# A minibinder on the helical face of an Hpt domain

The binder covers a mostly helical surface of an Hpt domain-containing protein from Chitinophagaceae. Target Met24, Met28, Tyr33, Met37, Ile40, Leu41 and Ile77 form a hydrophobic patch, with polar and charged residues around it. The 63-residue starting design lays its second helix across this patch, flanked by helices 1 and 4. Nobody has measured binding here, and every structure and outcome comes from computational prediction.

Target sequence: MKNLNTHTPPFIVAPARELYDLSMLEEMDDAEYLHEMLAILLREAPKDLKEMKEALLVGNIDLVCQKAHKLKSSAGIIQAEKLVTIVDDIEVMGKNGATFNQLLCFIDNAALEYSCIEKALKIHLPELK

Starting design: MSSRVTEEDIEFLKDIVEKEGDPKKAMIFLAFLSDDIKEELKEMFKDNETFKKVMKLFDEMFN

Co-folded model of the target and the binder:
């Protein structure tokens, strides 16, 4: 009699939601702005990761921390909780005198996590290139 | 290339702050800028009420 539809669709996109959440950008209700911010992320995050690793290799720990801090902010925009945690750990460890191997391990883990995020974003939003 | 894009990004932020007055869009954009550029923007907009809100939001979210 009543047309109340309460069914829940099957589990379909959980992996993408576990990697990031675009709700902050979607709240702006501006698709052009959302795509521009994601395009900047896809351009800048790989550069930040590369520069972070290069800084570590030459012993510039302050620059490692600066790049980790920047990436933490940009990863936070897409609520990429795991990436945020990894780069926050890099920043804290660098400030507390972590070893080269400790920092390298975490930087490599950040790069792997980002690569998963990038792949998922390009699948979900194929106009991002 | 990247330095030119950075300067264009500063002008994009100026348009958001001065024309639209949208602190959330400006805060989100700041997350992609280096600390050196953010310090320059703090001085440039030190008397702008919208930008003061933007920096409060940014500090609360990311610092």
């Amino acid at each position: 009699m009543k047309n109340l539809n309460t069914h829940t669709p099957p589990f379909i996109v959980a992996p993408a939601r576990e990697l990031y959440d675009l709700s902050m950008l979607e709240e702006m209700d501006d698709a052009e702005y959302l795509h521009e911010m994601l395009a900047i992320l896809l351009r800048e995050a790989p550069k930040d990761l590369k520069e972070m690793k290069e800084a570590l290799l030459v012993g510039n720990i302050d620059l490692v921390c600066q790049k980790a801090h920047k990436l933490k902010s940009s990863a936070g925009i897409i609520q990429a909780e795991k990436l945020v945690t990894i780069v926050d750990d890099i920043e804290v460890m660098g400030k507390n005198g972590a070893t080269f191997n400790q920092l390298l391990c975490f930087i490599d883990n950040a790069a792997l996590e980002y690569s998963c995020i990038e792949k998922a974003l390009k699948i979900h939003l194929p106009e991002l290139k | 290339m990247s330095s030119r894009v950075t300067e264009e990004d500063i002008e994009f932020l100026k348009d958001i702050v001065e024309k639209e007055g949208d602190p959330k869009k400006a805060m989100i954009f700041l997350a992609f800028l280096s600390d050196d550029i953010k310090e320059e923007l703090k001085e440039m907009f030190k008397d702008n009420e919208t930008f003061k809100k933007v920096m409060k939001l940014f500090d609360e979210m990311f610092n």

## Helix 2 and the loop that follows

Q: How does K25M affect the binder compared with the starting design?

A: It probably matches it in predicted binding, so the start remains the current lead. Binder Lys25 lies against target Met28 and Tyr33 and forms a salt bridge with Asp30. Methionine gives up that bridge but keeps the Met28 and Tyr33 contacts, including a backbone hydrogen bond to Tyr33. This suggests that a long, flexible side chain can serve here without a charge.

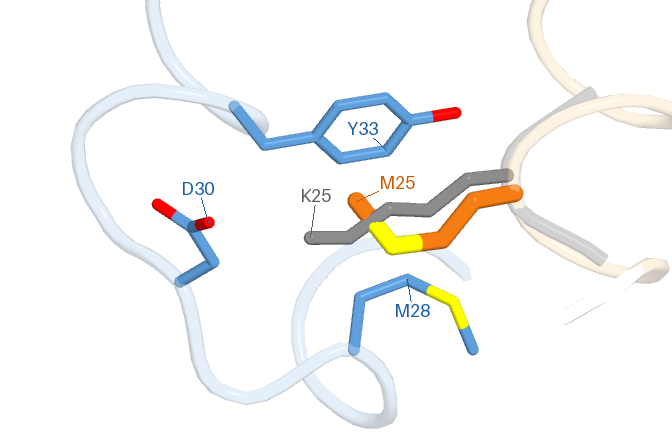
K25M beside target Met28, Asp30 and Tyr33, with the old side chain gray, the new one orange and target residues blue. Throughout, dashed lines are the polar contacts of just the one model drawn; a bond that most other predictions lack is treated as absent in the text.

Q: In the model, do I28L and K42E together tighten or loosen the complex?

A: They tighten the modelled complex, and both are carried forward. In helix 2, binder Ile28 touches target Met24, Leu25, Met28, Tyr33, Met37 and Ile77, while leucine keeps only Met24 and Ile77. Position 42, in helix 3, has no lasting target contact before or after. Binder Arg4 and Phe12 now reach target Lys47 and Glu32, so the binder may sit a little differently. The contacts do not clearly explain the gain, and neither edit can be credited alone.

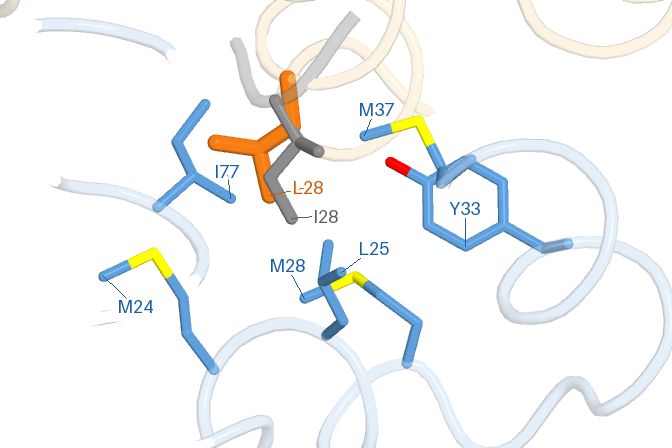
I28L among target Met24, Leu25, Met28, Tyr33, Met37 and Ile77.

Q: Does the variant with F32I and F62L enhance binding?

A: No, predicted binding is about the same, and neither edit is kept. Binder Phe32 rests on target Met37, Leu41, Ser74 and Ile77. The smaller isoleucine loses Leu41 and Ile77 but picks up Ile40. In helix 4, binder Leu62 loses the ring's contacts with target Ser73 and Ile77. The backbone hydrogen bonds from these positions to target Lys70 and His69 survive, which may help explain the tolerance.

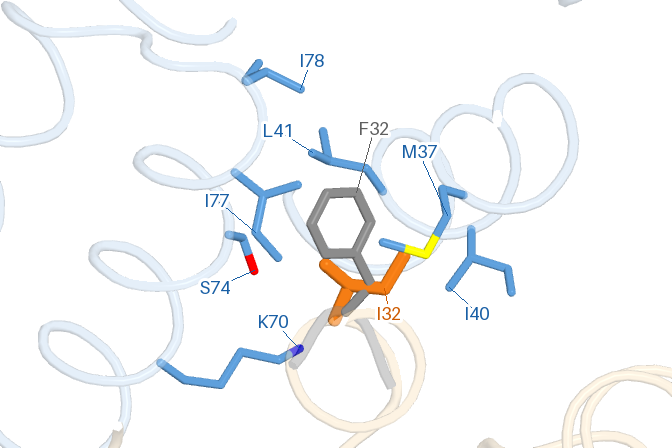
F32I with target Met37, Ile40, Leu41, Lys70, Ser74, Ile77 and Ile78.

Q: Relative to the current lead, is the L33V variant a tighter or a looser binder?

A: Tighter, by prediction, and it becomes the current lead. Binder Leu33, in the loop after helix 2, leans on target Ile40 and makes a backbone hydrogen bond to Lys70. Valine only grazes target Ile40, Glu44 and Lys70. A shorter side chain might let the loop settle more easily, but no new packing accounts for the improvement.

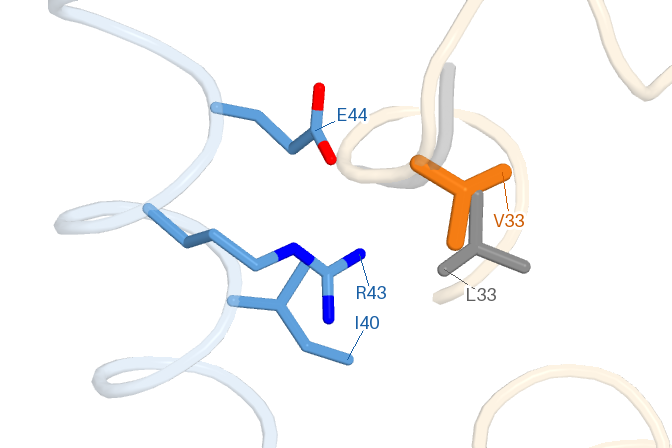
L33V near target Ile40, Arg43 and Glu44.

## Across the hydrophobic patch

Q: Which better describes the variant with K25Q and A31L: stronger than the current lead, or weaker?

A: Much weaker in the prediction, which finds no reliable placement for the binder. Glutamine removes the charge that binder Lys25 pairs with target Asp30, though methionine did so at no clear cost. Leucine adds bulk where binder Ala31, in helix 2, just brushes target Lys70, Ser73, Ser74 and Ile77. Crowding there is plausible, but this step cannot separate the edits.

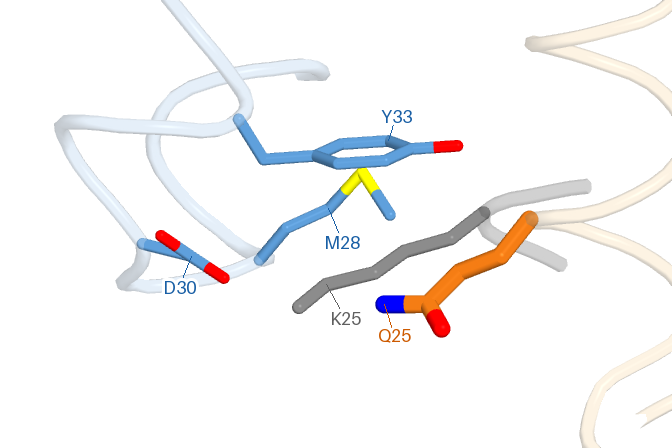
K25Q with target Met28, Asp30 and Tyr33.

Q: Plainly, do F12A and A31P help or harm binding?

A: They harm predicted binding severely, leaving the binder's position uncertain. Alanine removes the helix 1 ring that binder Phe12 sets against target Tyr33 and Glu36. Proline at binder position 31 cannot donate a backbone hydrogen bond and may distort helix 2. Either could be responsible, and both are dropped.

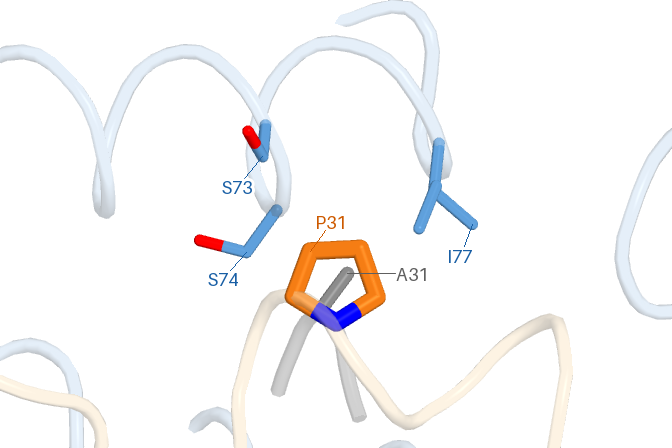
A31P near target Ser73, Ser74 and Ile77, with the variant laid onto the earlier design's pose.

Q: How does F29Q compare with the current lead?

A: It probably falls far short, with no dependable complex predicted. Binder Phe29, in helix 2, lies on target Met37 and Ile40. These nonpolar side chains offer little to glutamine's amide, so the likely cost is placing a polar group where a hydrophobic one fits.

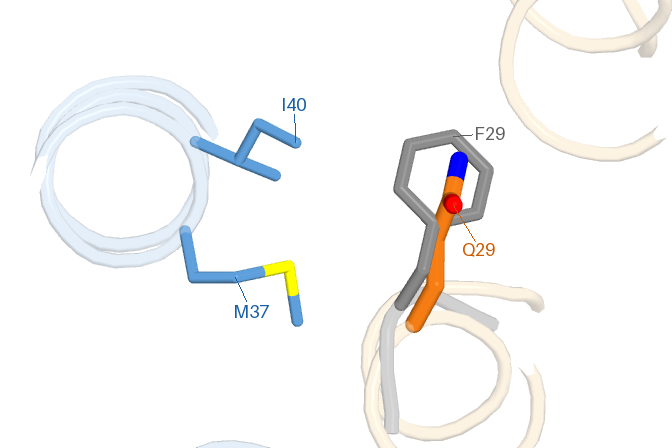
F29Q facing target Met37 and Ile40.

Q: Does F29M tighten or loosen the modelled complex?

A: Neither; the modelled complex is about as favorable, and Phe29 stays. Binder Met29 holds on to target Met37 but loses Ile40, which binder Phe32 and Val33 now touch instead. Binder Ala31 also gains a backbone hydrogen bond to target Ser74. A flexible hydrophobic side chain seems able to replace the ring, perhaps because its neighbors compensate.

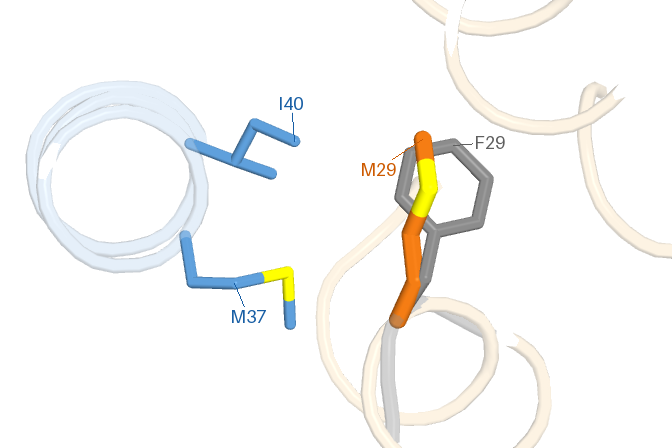
F29M against target Met37 and Ile40.

## The patch and its charged rim

Q: Does the variant with S34T and E43R enhance binding?

A: No, it reduces predicted binding. In the loop, binder Ser34 skims target Glu44, whereas threonine skims Lys67 and Lys70. Binder position 43, in helix 3, reverses its charge but stays clear of the target. Binder Asp35 loses its contact with target Lys70, and binder Phe62 its hydrogen bond to target His69. A small shift in seating could be the cause, though which edit drives it is unknown.

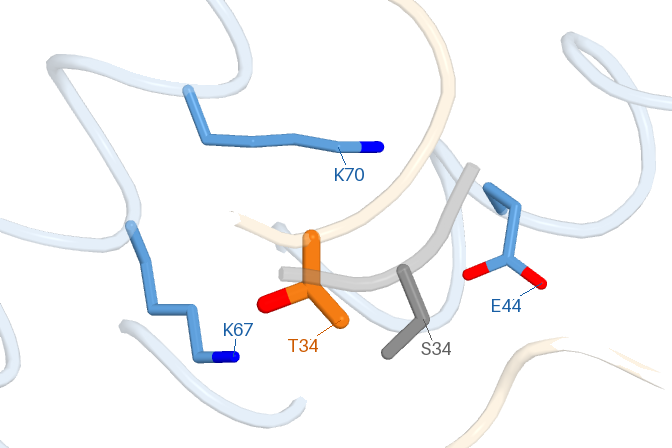
S34T near target Glu44, Lys67 and Lys70.

Q: Relative to the current lead, is the F29Y variant tighter or looser?

A: Looser, according to the model. Binder Tyr29 touches target Met37 and Ile40 just as phenylalanine does, so the contacts alone do not explain the drop. The added hydroxyl may be poorly accommodated on this nonpolar surface, a milder version of the problem inferred for glutamine.

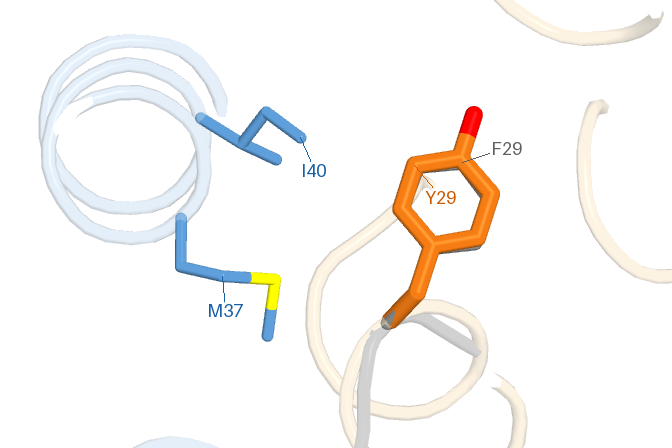
F29Y against target Met37 and Ile40.

Q: Is the variant with A31E and D35T a stronger binder than the current lead, or a weaker one?

A: A far weaker one, as predicted. Binder Glu31 presses on target Ile77, putting a charged side chain beside a hydrophobic one. In helix 3, binder Thr35 loses the contact that aspartate makes with target Lys70. Backbone hydrogen bonds from binder Phe32 to target Lys70 and from binder Phe62 to target His69 also vanish. Both edits could contribute to this loosening.

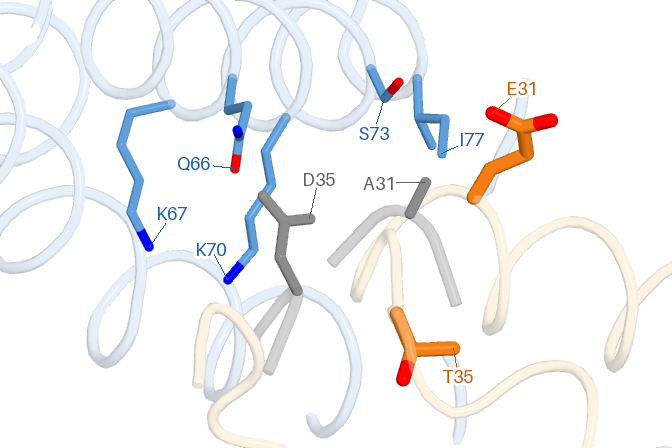
A31E and D35T with target Gln66, Lys67, Lys70, Ser73 and Ile77.

Q: Put simply, do K25V and D35E help or harm binding?

A: They do great harm in the prediction, and no convincing bound arrangement emerges. At binder position 25, valine is short, branched and less suited to a helix than lysine or methionine, and it may fail to span target Met28 and Tyr33. At binder position 35, glutamate keeps the charge beside target Lys70 but extends it farther. The blame cannot be divided between them.

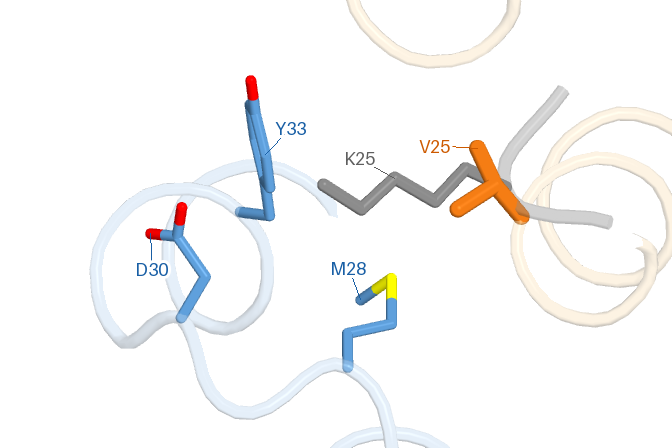
K25V with target Met28, Asp30 and Tyr33.

Q: How do R4E and L57M affect the binder compared with the current lead?

A: The variant probably underperforms it in predicted binding. Binder Arg4, in helix 1, forms a salt bridge with target Glu44. Glutamate breaks that pair and makes only glancing contact with target Arg43, Glu44 and Lys47. Binder position 57, in helix 4, has no persistent target contact either way. The lost bridge is a reasonable suspect, but R4E is not tested alone.

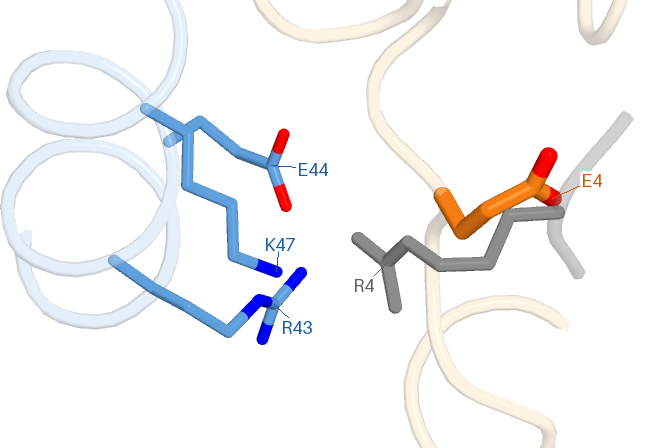
R4E near target Arg43, Glu44 and Lys47.

Q: In the model, does A31Y tighten or loosen the complex?

A: It loosens the modelled complex drastically, and the binder has no well-defined position. Binder Ala31 sits close to target Ser73 and Ile77, probably leaving too little room for a ring. This edit stands alone, so it shows that position 31 is itself sensitive. That agrees with the poor predictions for the pairs containing leucine, proline or glutamate there.

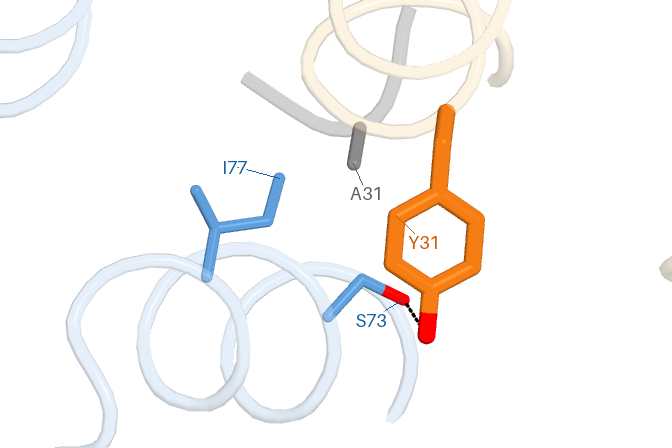
A31Y beside target Ser73 and Ile77.

Q: Does the F29I variant enhance binding?

A: No, it sharply reduces predicted binding. Binder Ile29 keeps target Met37 and loses Ile40, much as methionine does. Here, however, helix 1 also loses contacts, from binder Phe12 to target Glu36 and from binder Ile16 to target Tyr33. Hydrophobicity is apparently not enough, and isoleucine's branch near the backbone may disturb how the helices sit.

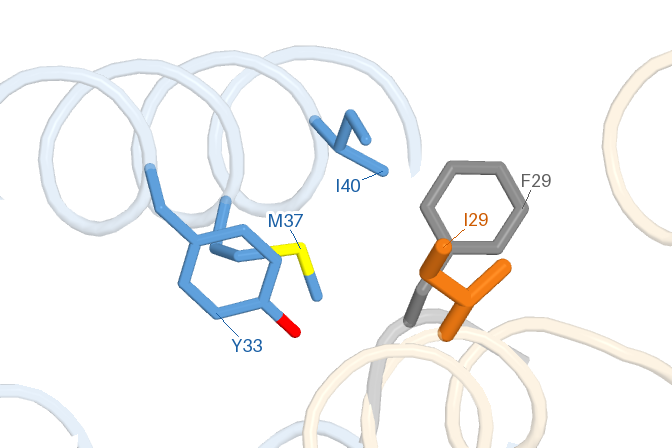
F29I with target Tyr33, Met37 and Ile40.

Q: Relative to the current lead, is the V5D variant tighter or looser?

A: Tighter in the model, and the edit is kept. Binder Val5, in helix 1, has no regular contact with the target, whereas aspartate lies against target Arg43. Opposite charges plausibly favor this approach. Binder Val33 also settles onto target Ile40, and binder Asp35 trades its contact with target Lys70 for a hydrogen bond to Gln66.

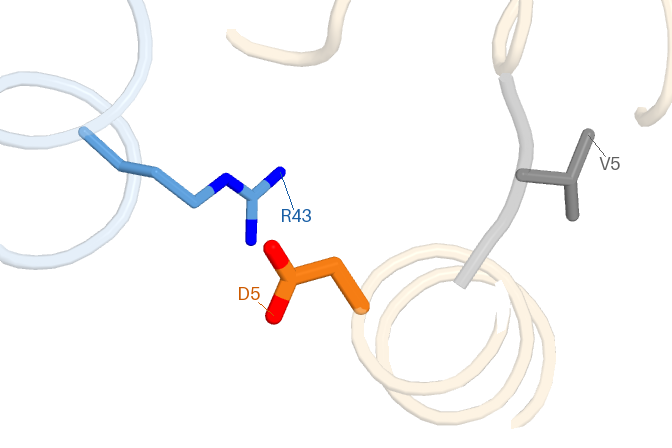
V5D beside target Arg43, with the old binder laid onto the new pose.

## The whole interface

The best design carries V5D, I28L, L33V and K42E. It is predicted to bind far better than the start, with a confidently modelled interface.

Final design: MSSRDTEEDIEFLKDIVEKEGDPKKAMLFLAFVSDDIKEELEEMFKDNETFKKVMKLFDEMFN

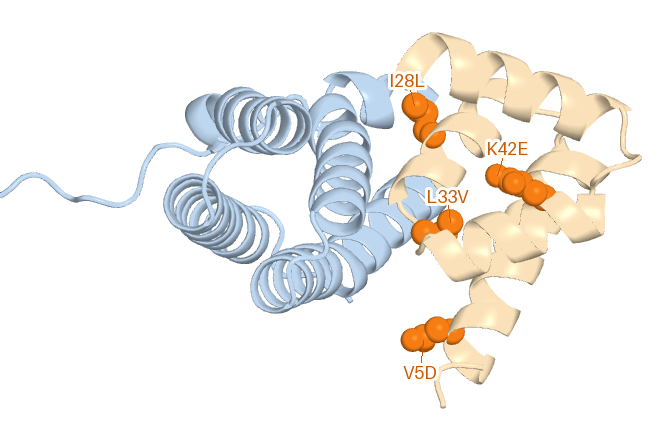
The final complex, with the target pale blue, the binder pale orange and side chains that differ from the start as orange spheres.

The predictions favor a hydrophobic helix 2, with binder Leu28, Phe29 and Phe32 covering target Met37, Ile40, Leu41 and Ile77. Position 29 does best with phenylalanine or methionine, and position 31 with a small alanine. Position 25 accepts a long lysine or methionine against target Met28 and Tyr33, and valine suits the loop at 33. Binder Phe12, Ile16, Met61 and Phe62 pack on the flanks, although smaller hydrophobic residues at 32 and 62 are tolerated together.

At the rim, the models favor acidic binder residues near the target's basic ones: Asp5 and Asp9 by Arg43, and Asp35 by Lys67. Keeping binder Arg4 and Asp35 is the cautious choice, since their replacements fare poorly, though only in paired edits. Above all, the predictions argue against bulk at binder position 31, and against polar groups or branching near the backbone at position 29.